# Learning the FliJ Surface: One Minibinder, Residue by Residue

The target is the flagellar FliJ protein from *Zooshikella*, possibly one domain of it. FliJ proteins belong to the export machinery that helps build the bacterial flagellum. The binder is a 67-residue minibinder.

Target sequence: MEMKRSDRLSTVLRVAEVKEAKVAKQFGRLQEQLLYEQKKLEQLLNYETEYQENAKPAAGRPVTVRRLQQMSQFLTQLTQAVHQQQQQVDNINKHCESLRDVWVEAHQHTQTMQQLLDRYRQEEQRQEEKQEQQDADEVNTQQFIRGKQGQ

Starting binder sequence: MAKILRLLRRALRNADDPDEFRRLLEELEEEAKKSPDPVIRPLIRAAIRFPGPDAKDPIKFLIDFLE

Every structure here is computed, and every effect reported rests on how a structure prediction model rates the interface, not on a measurement.

In the starting model, the binder meets the target mainly through its helices 3 and 4 and the loop between them. Helix 3 lies against a target helix: the binder's Val39 contacts target Ala81, Gln84 and Gln85, Leu43 contacts Leu78 and Ala81, and Ala46 contacts Phe74 and Gln77. Near the end of that helix, binder Arg49 hydrogen-bonds to target Gln73. In the loop, binder Phe50 rests against target Gln70, Met71 and Phe74. Helix 4 begins with binder Asp54, which forms a salt bridge with target Arg67, and continues to Phe61 and Phe65, which reach a second stretch of target helix around Lys40, Gln43, Leu44 and Tyr47. The surface is therefore mixed: greasy patches edged by glutamines and positive charges.

Each trial changes the working design, the best version so far. A change is kept only if the prediction improves.

## Helix 3, facing the glutamines

Trial 1 makes the mutation P42A in the binder's helix 3. There is reason to expect that P42A makes binding to the target weaker, so the working design is unchanged. Pro42 makes only slight contact with target Gln77, and Ala42 does the same. The visible difference is next door, where binder Val39 no longer rests against target Ala81. Losing that small nonpolar contact may contribute, but the contacts at position 42 itself explain little.

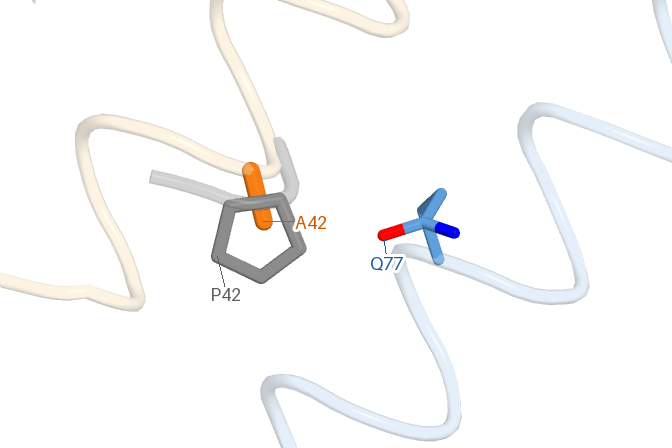
Close-up of P42A beside target Gln77, with the old side chain gray, the new one orange and the target's residues blue. Dashes in these pictures mark polar contacts in a single prediction; a bond that most other predictions lack is treated as absent in the text.

## The phenylalanines of helix 4

Trial 2 turns to the binder's Phe61 with F61H. The F61H variant should bind the target less tightly than the working design, and it is set aside. Phe61 sits against target Leu44 and Tyr47. His61 keeps Tyr47 and adds contacts with Tyr51 and Glu50, along with a hydrogen bond from its backbone to Tyr47, but it loses Leu44. A likely reason is that histidine, being more polar, is a poorer partner for this greasy spot. More contacts do not always mean a better interface.

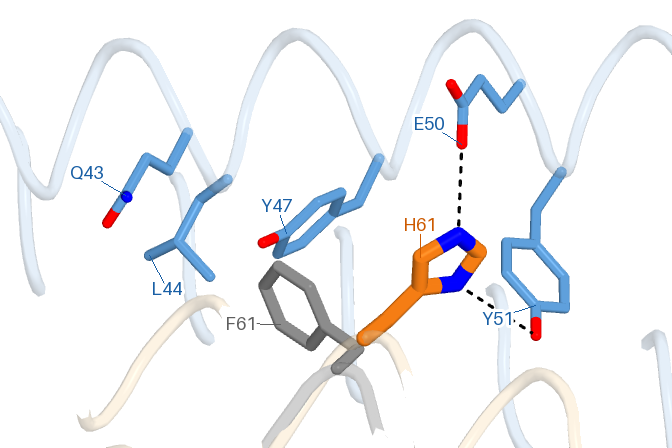
Close-up of F61H with target Gln43, Leu44, Tyr47, Glu50 and Tyr51.

Trial 3 tries F61L at the same place. For the F61L variant, the interface with the target is predicted to bind worse, so Phe61 stays. Leucine is nonpolar too, but it is smaller and has no aromatic ring. The model does not settle on a position for Leu61, so no reliable contact replaces those of Phe61 with target Leu44 and Tyr47. Perhaps a greasy side chain is not enough here unless it also has the bulk of a ring.

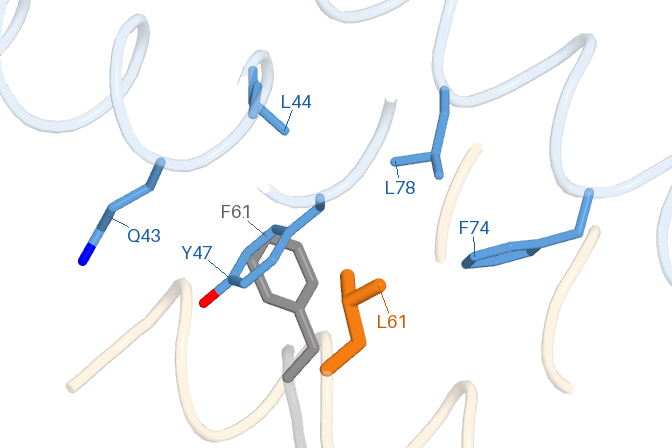
Close-up of F61L with target Gln43, Leu44, Tyr47, Phe74 and Leu78.

Trial 4 moves one turn along helix 4 with F65L. The grip of the F65L variant on the target is predicted neither to tighten nor to loosen appreciably, and the working design keeps Phe65. Both side chains rest on target Lys40, Gln43 and Leu44. The backbone hydrogen bond from position 65 to Lys40 disappears, while binder Asp37 gains a salt bridge with Lys40 and the backbone of binder Asp64 gains a hydrogen bond to Gln43. With the main packing preserved, leucine appears to be an adequate substitute.

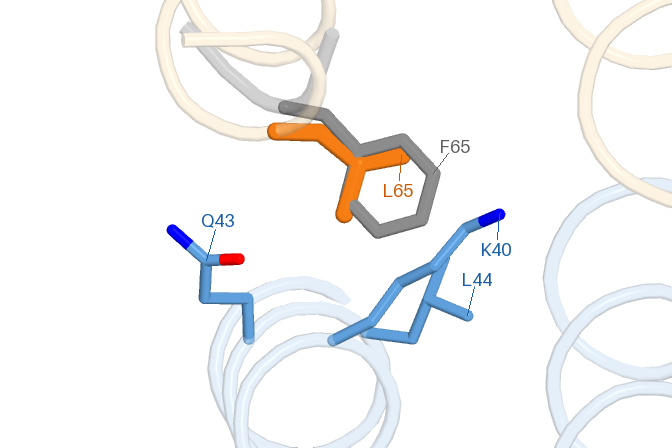
Close-up of F65L with target Lys40, Gln43 and Leu44.

## From helix 3 through the loop to the start of helix 4

Trial 5 makes the mutation A47P, inside helix 3. Predicted affinity for the A47P variant goes down, and the change is dropped. Ala47 only grazes target Phe74, and so does Pro47. Nearby, binder Pro42 even picks up contacts with target Gln80 and Ala81. The contacts therefore do not account for the drop. Proline is generally a poor fit in the middle of a helix, so the cost may lie in the binder's own fold.

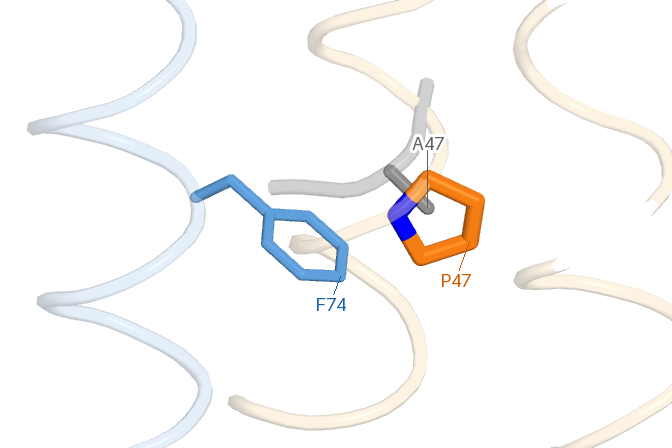
Close-up of A47P beside target Phe74.

Trial 6 makes the mutation P51E in the loop after helix 3. There is reason to expect that P51E makes binding to the target stronger, and Glu51 becomes part of the working design. Pro51 had only a light touch on target Gln70, whereas Glu51 forms a salt bridge with target Arg66. Pairing opposite charges is a plausible source of the gain, but removing the proline could matter as well, and this trial cannot separate the two.

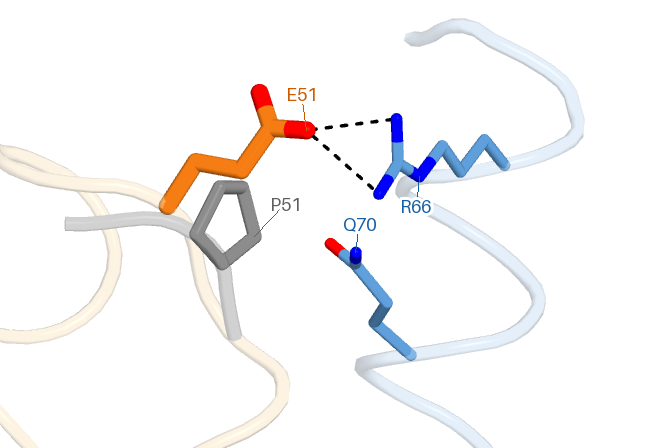
Close-up of P51E with target Arg66 and Gln70.

Trial 7 combines P42T, A46F and E51K. The triple variant should bind the target far less tightly than the working design, which carries on without any of the three. Thr42 looks well placed, resting on target Gln77 and Gln80 and hydrogen-bonding to Gln84. Phe46 touches the same two residues as Ala46 did, Phe74 and Gln77. Lys51, however, has no steady partner in place of the salt bridge to Arg66. Other contacts go too: Val39 with Ala81, the backbone of Arg49 with Gln70, and Phe50 with Met71. Putting a positive charge near target arginines may hurt, but the trial cannot assign the loss to any one mutation.

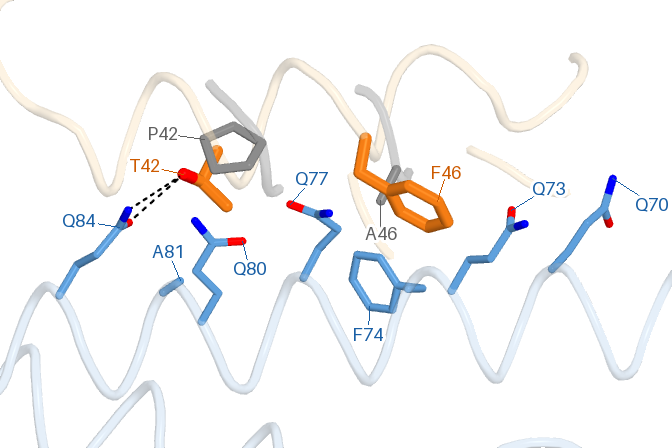
Close-up of A46F and P42T with target Gln70, Gln73, Phe74, Gln77, Gln80, Ala81 and Gln84.

Trial 8 makes the mutation D54W, at the start of helix 4. For the D54W variant, the interface with the target is predicted to bind about as well as before, so Asp54 remains. In the current model, Asp54 makes only slight contact with target Arg67. Trp54 lies against that same arginine more fully. A large aromatic ring can rest on an arginine side chain, which may make up for the lost negative charge.

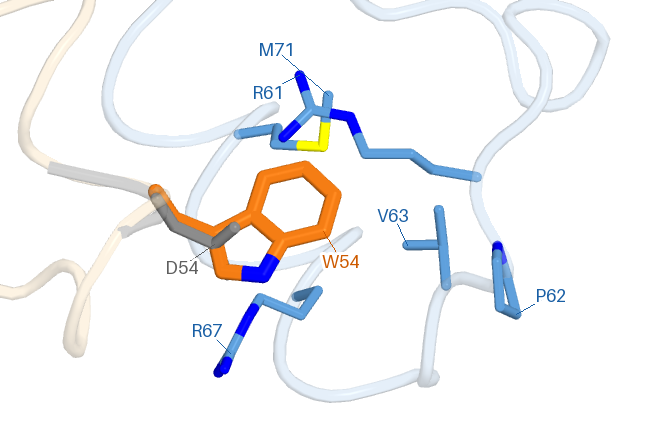
Close-up of D54W with target Arg61, Pro62, Val63, Arg67 and Met71.

Trial 9 changes three helix 3 residues together: R45K, A46G and R49Q. The grip of this variant on the target is predicted to tighten, and all three mutations are carried forward. Lys45 now rests on target Gln77, where Arg45 had no steady contact. Gly46 touches Phe74 and Gln77 more lightly than Ala46 did, and Gln49 gives up Arg49's hydrogen bonds to Gln70 and Gln73. Around them, binder Pro42 gains Gln80 and Ala81, and Leu43 gains Leu44, while Val39 loses Ala81 and Phe50 loses Met71. One possibility is that the smaller residues let the helix settle closer, but the credit belongs to the set.

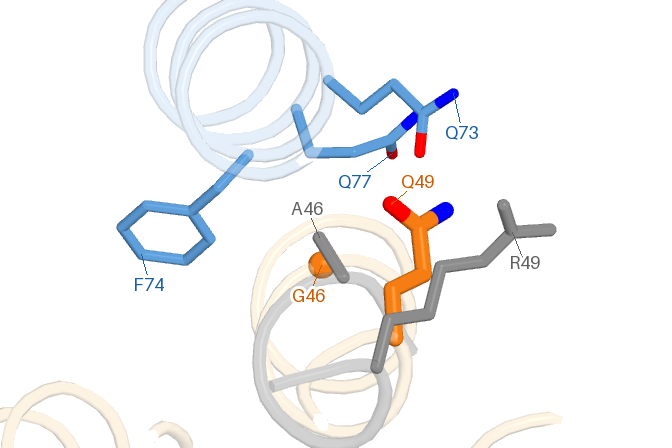
Close-up of R49Q and A46G with target Gln73, Phe74 and Gln77.

Trial 10 returns to the loop with E51G. Predicted affinity for the E51G variant stays about the same, and Glu51 is retained. Gly51 has no steady target contact, so the salt bridge with Arg66 is gone. Meanwhile, the side chain of binder Gln49 gains a hydrogen bond to the backbone of target Gln70, which may offset the loss. In this context, then, the Arg66 salt bridge does not seem essential.

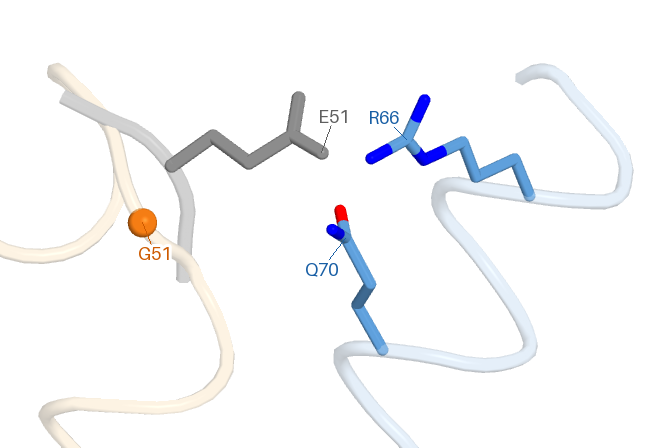
Close-up of E51G with target Arg66 and Gln70.

Trial 11 makes the mutation L43Q, in the middle of helix 3. There is reason to expect that L43Q makes binding to the target much weaker, and the working design keeps its leucine. Leu43 nestles against target Leu44, Leu78 and Ala81, all nonpolar. The model finds no dependable position for Gln43. The likely reason is simple: a polar side chain gains little from greasy neighbours.

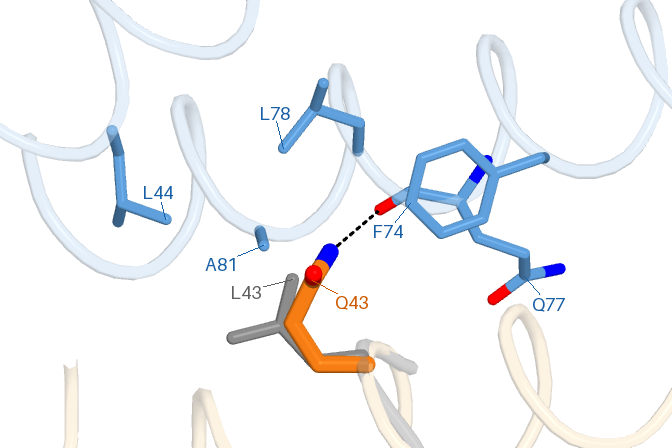
Close-up of L43Q with target Leu44, Phe74, Gln77, Leu78 and Ala81.

Trial 12 makes the mutation F50L in the loop. The F50L variant should bind the target more tightly than the working design, and Leu50 is adopted. Phe50 touched target Gln70 and Phe74; Leu50 keeps both and adds Met71. Beside it, binder Glu51 now forms salt bridges with target Arg61 and Arg67. The smaller nonpolar side chain may simply fit better here, though the new charge pairs could also contribute.

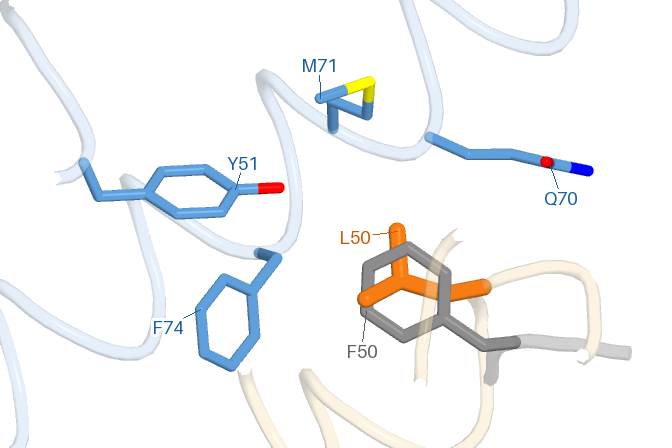
Close-up of F50L with target Tyr51, Gln70, Met71 and Phe74.

## Helix 4 and the loop, revisited

Trial 13 makes the mutation F61Y. For the F61Y variant, the interface with the target is predicted to bind worse, and Phe61 stays. Tyr61 keeps its packing on target Leu44 and Tyr47, and its side chain hydrogen-bonds to the backbone of Gln43 and Leu44. Elsewhere, binder Leu50 loses Met71, and Glu51 loses Arg61 and its packing on Arg67. The added hydroxyl may be unwelcome in a spot that suits a purely nonpolar ring, even though it finds partners.

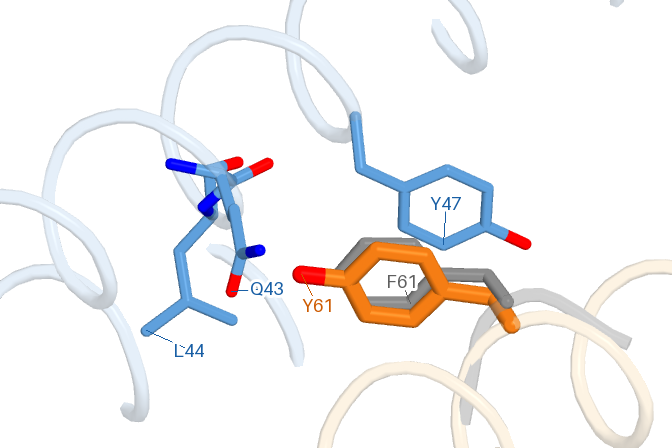
Close-up of F61Y with target Gln43, Leu44 and Tyr47.

Trial 14 makes the mutation L50R. The grip of the L50R variant on the target is predicted to loosen, so Leu50 is kept. Arg50 trades the contacts with target Gln70, Met71 and Phe74 for a hydrogen bond to Tyr51. Binder Asp57 gains a hydrogen bond to Tyr47, and the backbone of Phe65 gains one to Lys40, but Glu51 loses its contacts with Arg61 and Arg67. A charged side chain is probably a poor replacement for a greasy one beside Met71 and Phe74.

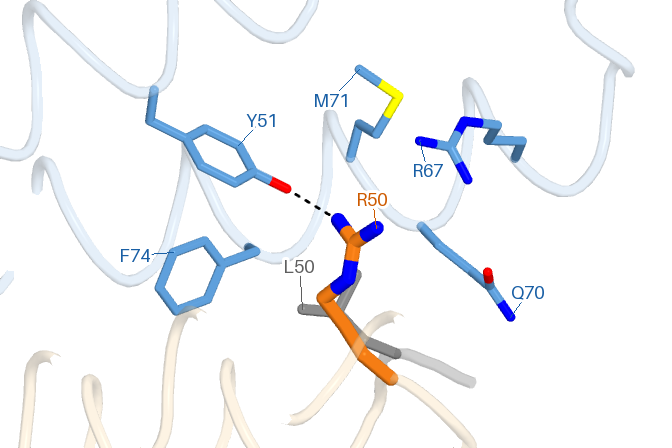
Close-up of L50R with target Tyr51, Arg67, Gln70, Met71 and Phe74.

Trial 15 combines P42H, L43Y and D54M. Predicted affinity for this variant stays about the same, and the working design does not change. His42 keeps Gln80 and Ala81 and hydrogen-bonds to Gln77. Tyr43 moves onto target Tyr47, Phe74 and Leu78. Met54 gives up Asp54's salt bridge with Arg67 and its hydrogen bond to the backbone of Ala58, but packs on Arg67, Gln70 and Met71. Losses around Leu50 and Glu51 match those in trial 13, yet here they come with no net penalty. Gains and losses may cancel, and the individual effects remain hidden.

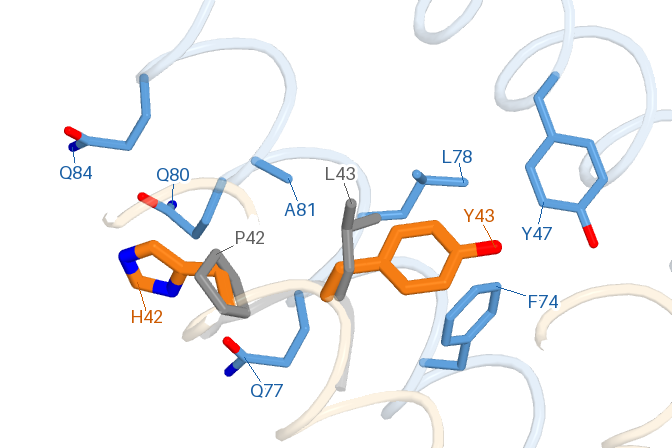
Close-up of L43Y and P42H with target Tyr47, Phe74, Gln77, Leu78, Gln80, Ala81 and Gln84.

Trial 16 makes the mutation F61A. There is reason to expect that F61A makes binding to the target much weaker, and the working design stands. Ala61 still touches target Tyr47 but no longer reaches Gln43 or Leu44. The same contacts of Leu50 and Glu51 are lost as in trial 13. Removing most of a large nonpolar side chain probably leaves this part of the interface underfilled.

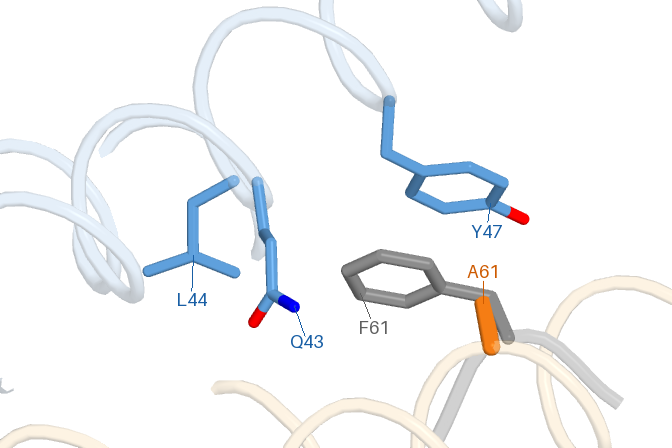
Close-up of F61A with target Gln43, Leu44 and Tyr47.

## The finished interface

The best design is the one reached in trial 12. It carries R45K, A46G, R49Q, F50L and P51E, and it is predicted to bind far better than the starting design.

Final binder sequence: MAKILRLLRRALRNADDPDEFRRLLEELEEEAKKSPDPVIRPLIKGAIQLEGPDAKDPIKFLIDFLE

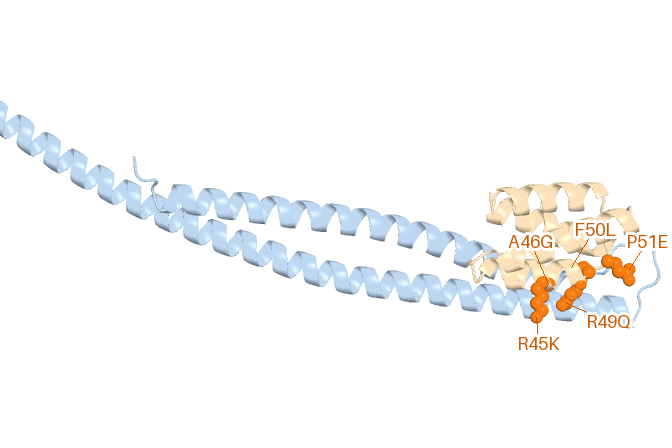
The whole final complex, with the target pale blue, the binder pale orange and the side chains that differ from the start shown as orange spheres.

## What this target wants from a binder

The predictions favor a greasy core with charge at its edge. Position 61 is the clearest anchor: phenylalanine outperforms histidine, leucine, tyrosine and alanine, so both the ring and its nonpolar character seem to matter against target Leu44 and Tyr47. Position 43 wants a side chain that can pack on Leu78 and its neighbours. Leucine does this well and glutamine does not; tyrosine is tolerated, at least alongside two other changes. Position 50 favors leucine over phenylalanine, and arginine is a step back.

Other sites are more forgiving. Position 65 accepts phenylalanine or leucine. Position 54 accepts aspartate or tryptophan, and methionine within a combination. At position 51, glutamate improves on proline and can pair with target arginines, but glycine does about as well in a later version, so the charge is not clearly the cause. Lysine there appeared only in a poor triple, which makes it suspect rather than condemned.

Along helix 3, the predictions favor Lys45, Gly46 and Gln49 as a set, with no way to rank them. Proline suits position 42 better than alanine does, but is best avoided at position 47. The broader lesson is to fill the nonpolar patches with well-fitting nonpolar side chains first, and to be wary of polar replacements there, even when they appear to find new hydrogen bonds.